Our target is a DUF3887 domain-containing protein from Prevotellaceae.

Here is its sequence: MKKISIKDILKGVVAVIAAATLSSCGEKTQSEKVIKDFIETYSIHKDYSNINFSKIDSTFYLKQKDIAKMLENKAIKQIYNSNYKFPAYKDGDKLIFIKVDYVAADGKKHTQTFYLDKDIKTVVAVKEN

And here is the starting minibinder: MRDEAARRVERYFRRRYPDRTPEELFERYRRRAAREGVDVSGMTFSDFLHYMDVQILLYPDFQ

Every structure and binding outcome that follows is a computed prediction, not a laboratory measurement.

We begin with V54→I, in the binder's third helix, and Y59→F, in the loop just after it. When both are introduced, predicted binding declines. V54 rests against the target's L62, M70 and K127, while isoleucine keeps only L62. Phenylalanine lies against target K65 and K69, but has no hydroxyl to make tyrosine's hydrogen bond to D66. The binder also shifts, gaining contacts at its N-terminus while its H50 loses target T59 and Y115. Either substitution could be responsible. The starting design remains our best so far, the incumbent.

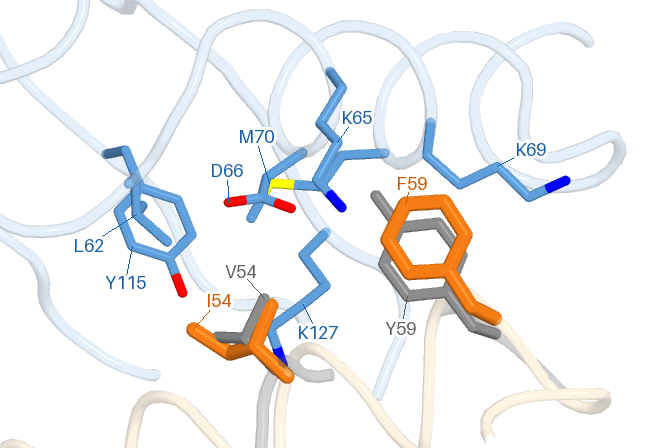
V54→I and Y59→F, with old side chains in gray, new ones in orange, and target residues including L62, D66, K69, M70 and K127 in blue. Throughout, dashed lines are the polar contacts of just the one model drawn; the description keeps to bonds found in a majority of the models.

Round two tries D47→I, in the third helix, and the prediction is that it makes the design bind worse. The aspartate sits against target Y61. Isoleucine keeps that contact and adds F97, but the binder's H50 loses target T59. The extra hydrophobic contact may not repay the disturbance nearby.

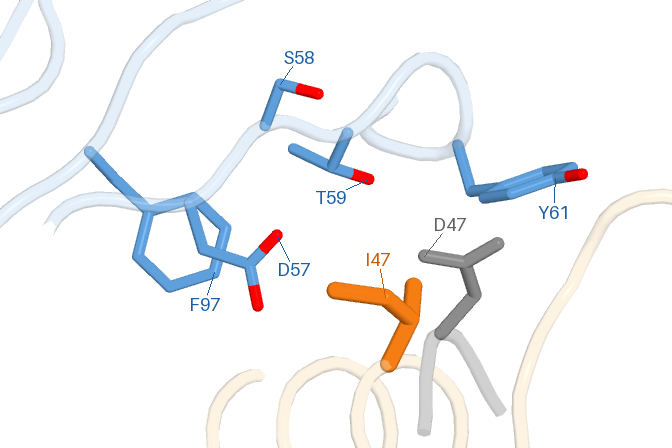
D47→I beside target T59, Y61 and F97.

Next comes L57→I, further along that helix, and it is likely an improvement. Both side chains lean on target K127, so the contacts don't explain the gain, though branching closer to the backbone may fit the spot better. We carry I57 forward.

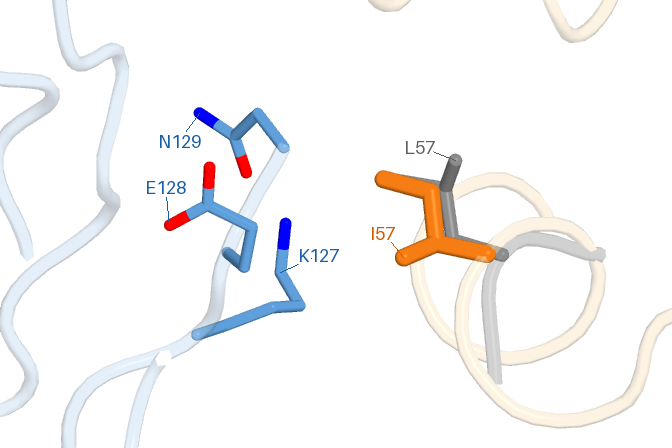
L57→I with target K127, E128 and N129.

Round four pairs Y29→F, in the second helix, with T44→S, in a loop. Judged against the incumbent, the effect is a reduction in predicted binding. Neither position has a steady contact with the target, before or after, yet the binder's H50 loses target L62. That suggests an indirect effect on how the third helix sits.

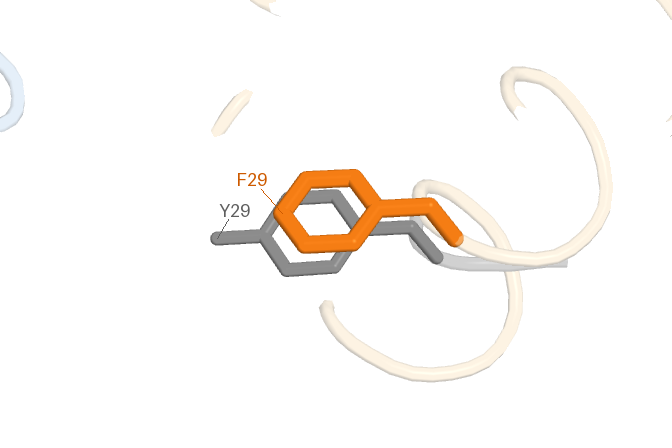
Y29→F, with no target residue near enough to draw.

Now take I57→V with L58→M, at the end of the third helix. This variant is predicted to perform worse than the incumbent. The smaller valine gives up target K127 and only grazes E128, while methionine keeps leucine's contacts with K69, M70 and K127 but drops D66. The binder's V54 gains a contact with target D66, and its Y59 a hydrogen bond to the backbone of K65, apparently without making up the difference.

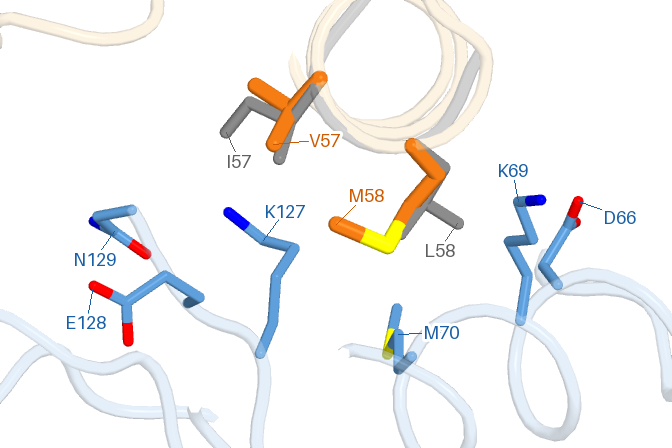
I57→V and L58→M among target D66, K69, M70, K127 and E128.

In round six, R32→K in the second helix and L49→I in the third together boost predicted affinity. Neither position holds a steady contact with the target in either design. Perhaps the binder's own helices settle differently, but the contacts offer no explanation, and we can't divide the credit. Both substitutions join the incumbent.

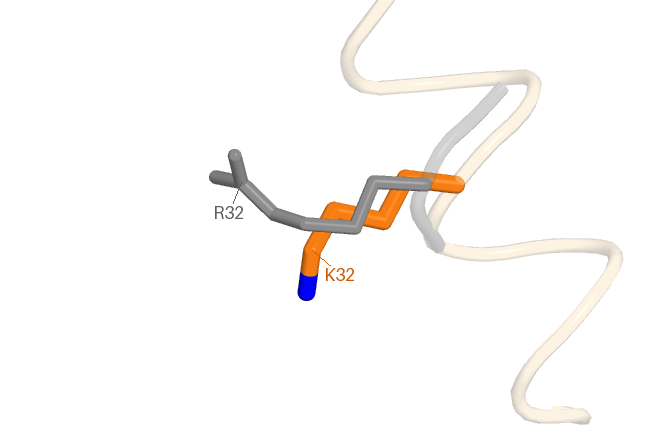
R32→K, with no target residue close enough to show.

When we then introduce R2→D, near the N-terminus, and A34→E, in the second helix, modelled binding improves. R2 has no steady partner on the target, whereas aspartate lies against K99 and forms a salt bridge with it. Position 34 stays out of contact. Swapping a positive charge for a negative one near a lysine is the plausible reason, although it isn't tested alone. We keep both.

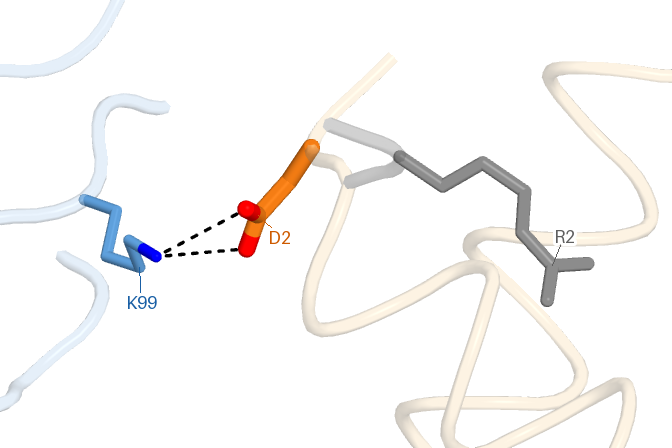
R2→D and target K99, with the old binder laid onto the new pose.

Round eight combines E4→H, in the first helix, with D47→A. The pair is expected to make the design bind worse. In the incumbent, E4 also forms a salt bridge with target K99, which histidine scarcely reaches. Alanine still touches target Y61, and the binder's Y51 now joins it there. The lost salt bridge is a natural suspect, but removing the aspartate may cost something too.

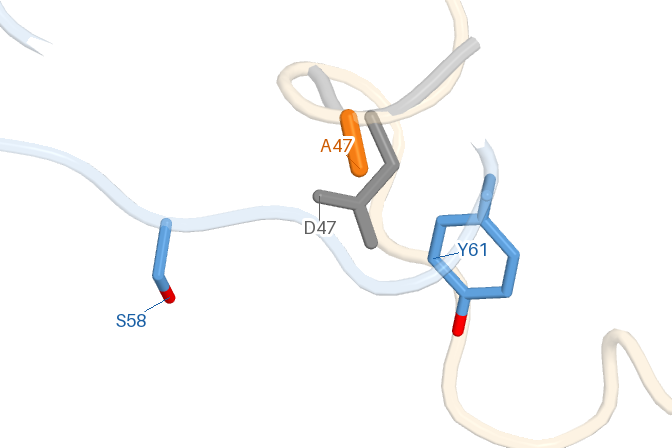
D47→A next to target S58 and Y61.

What about D47→R with Y51→N, a helical turn apart? This is likely a setback. Arginine keeps target Y61, adds F60, and hydrogen-bonds to S58, including its backbone. Position 51 is only lightly engaged either way. Elsewhere, the binder's D39 gains a backbone hydrogen bond to target Y61, but its H50 loses L62. As in round two, new contacts at position 47 come with a lost one at H50, which may matter more.

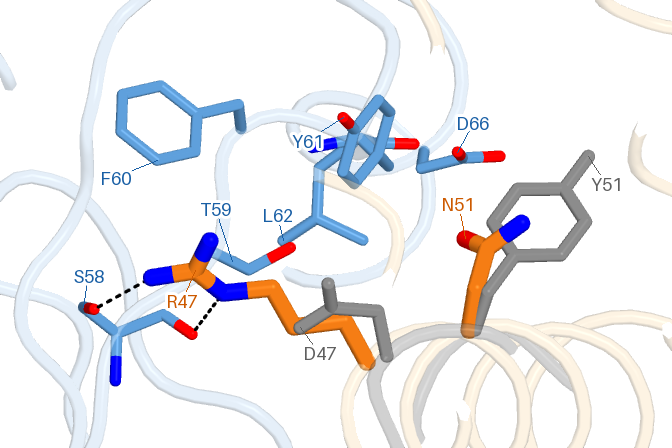
D47→R and Y51→N with target S58, F60, Y61, L62 and D66.

Round ten makes H50→W and L58→H, both in the third helix. The computed effect on binding is a large reduction. H50 nestles among target T59, L62, F97 and Y115 and hydrogen-bonds to Y115, while L58 lies against D66, K69, M70 and K127. The variant can't be placed reliably on the target, so we have no new contacts to read. Tryptophan may be too bulky for the first site, or histidine too polar for the second.

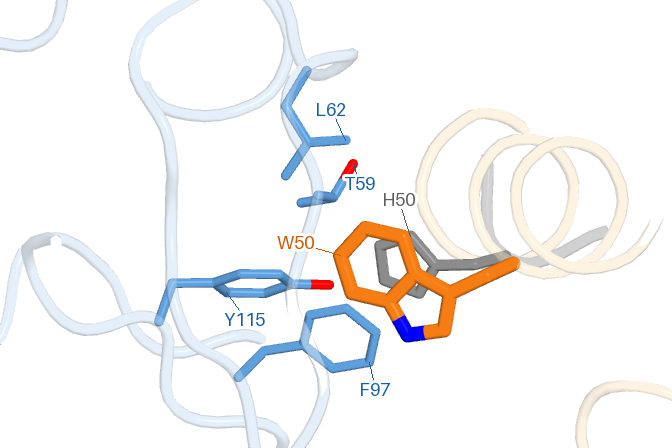
H50→W laid onto the earlier design's pose, amid target T59, L62, F97 and Y115.

We move to two loop substitutions, V38→K and Y59→S. Against the target, this variant is predicted to do far worse than the incumbent. V38 only brushes target K63, whereas Y59 hydrogen-bonds to D66 and rests on K69. Neither replacement finds a steady partner. Since the tyrosine has more to lose, shortening it to serine is probably the larger cost.

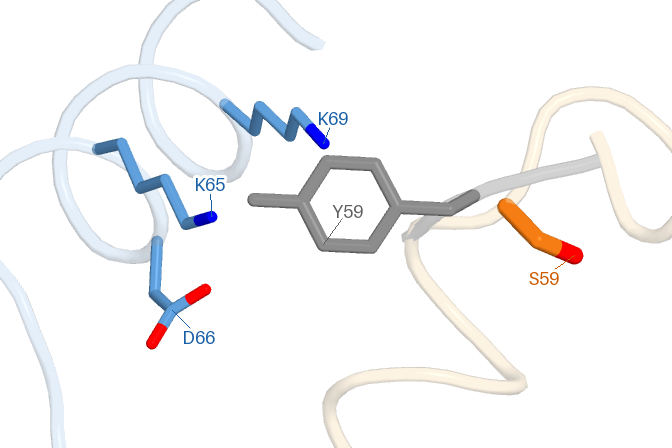
Y59→S facing target K65, D66 and K69.

In round twelve, H50→N with I57→Y severely compromises predicted affinity. Of histidine's partners on the target, asparagine keeps only F97, and the hydrogen bond to Y115 is gone. Tyrosine retains target K127, adds E128, and hydrogen-bonds to N73 and the E128 backbone. Target K127 also gains a salt bridge with the binder's D53, but has the like charge of the binder's R8 close by. The loss of histidine's contacts looks the likeliest cause, though this pair doesn't isolate it.

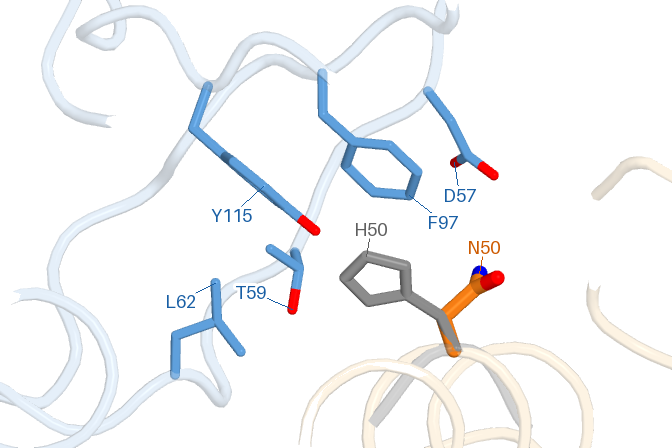
H50→N with target T59, L62, F97 and Y115.

When Y59→E goes into the incumbent on its own, predicted binding declines. You might expect glutamate to pair with target K65 or K69, but it makes no steady contact, and the binder shifts. The hydrogen bond to target D66 and the ring's contact with K69 both disappear, and repulsion from D66 may add to the loss.

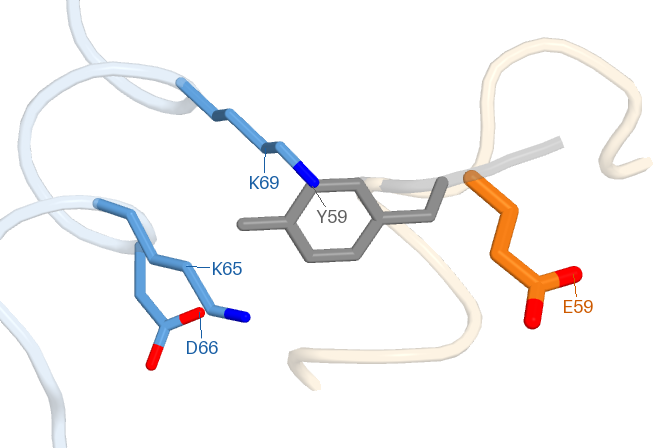
Y59→E near target K65, D66 and K69.

Round fourteen is Q55→T, in the third helix, and it makes the design bind worse in the prediction. Q55 hydrogen-bonds to target D66 in the starting design but only skims it in the incumbent, and threonine has no steady contact. So small a change explains little. Threonine's shorter reach, or its poorer fit to a helix, could contribute.

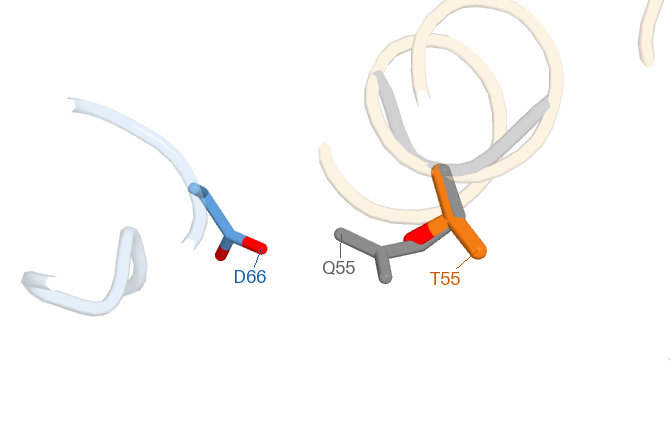
Q55→T and target D66.

Then comes D39→E, in a binder loop, which is likely a wash. Both acids make only glancing contact with target Y61, so the extra methylene seems to change little. The incumbent stays, with D39.

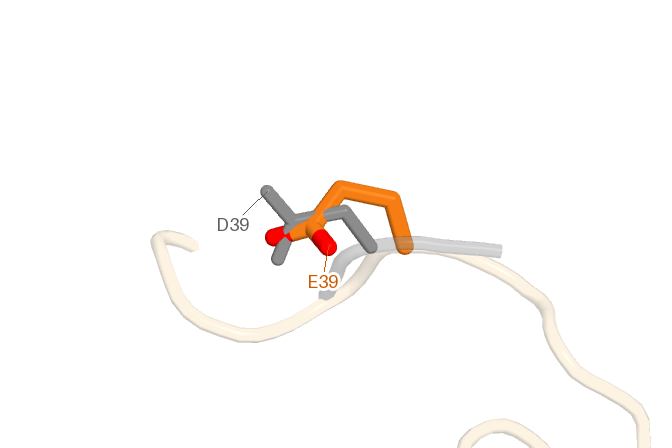
D39→E, with no target residue near enough to appear.

Round sixteen tries L58→R alone. Judged against the incumbent, the effect is a large drop in predicted binding. Arginine forms a salt bridge with target D66 and still touches K69, but it leaves M70 and K127 and presses against the positively charged K65. Next door, the binder's Y59 loses both D66 and K69. The binder's D53 and R8 again approach target K127, one attracting it and one repelling it. The new salt bridges seem a poor trade for leucine's nonpolar fit and the tyrosine's contacts.

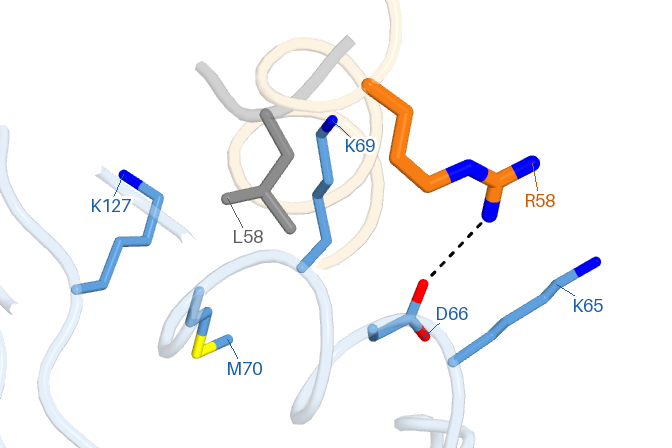
L58→R among target K65, D66, K69, M70 and K127.

The best design overall is therefore the incumbent from round seven, carrying R2→D, R32→K, A34→E, L49→I and L57→I. It is predicted to bind far better than the start, with a confidently modelled interface.

Here is its sequence: MDDEAARRVERYFRRRYPDRTPEELFERYRRKAEREGVDVSGMTFSDFIHYMDVQIILYPDFQ

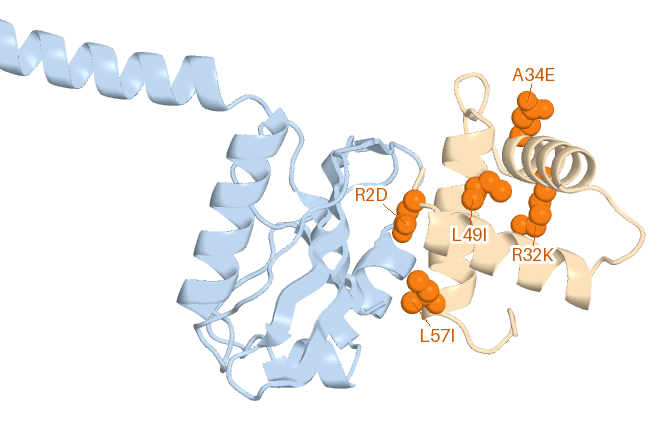
The whole final complex, with the target in pale blue, the binder in pale orange, and side chains that differ from the start as orange spheres.

So what does this target want? The predictions favor an interface built on the binder's third helix and its flanking loops. They favor histidine at 50, fitted among target T59, L62 and F97 and hydrogen-bonded to Y115. They favor leucine at 58, against target M70 and its neighbors, and tyrosine at 59, offering a ring to K69 and a hydroxyl to D66. Around these, the preferred design has valine at 54 on target L62, glutamine at 55, and isoleucine at 57 on target K127.

Further out, the binder's M43 and D47 hold target Y61, with M43 adding a backbone hydrogen bond, and acids at binder positions 2 and 4 pair with target K99. The binder's K32, E34 and I49 arrive in favorable pairs, but their individual value is unknown.

The predictions argue against arginine at 58, glutamate at 59 and threonine at 55. Every variant that replaces the binder's D47, H50, L58 or Y59 fares worse, though many carry a second substitution. Above all, be wary of gaining a new contact while loosening those at 50, 58 or 59.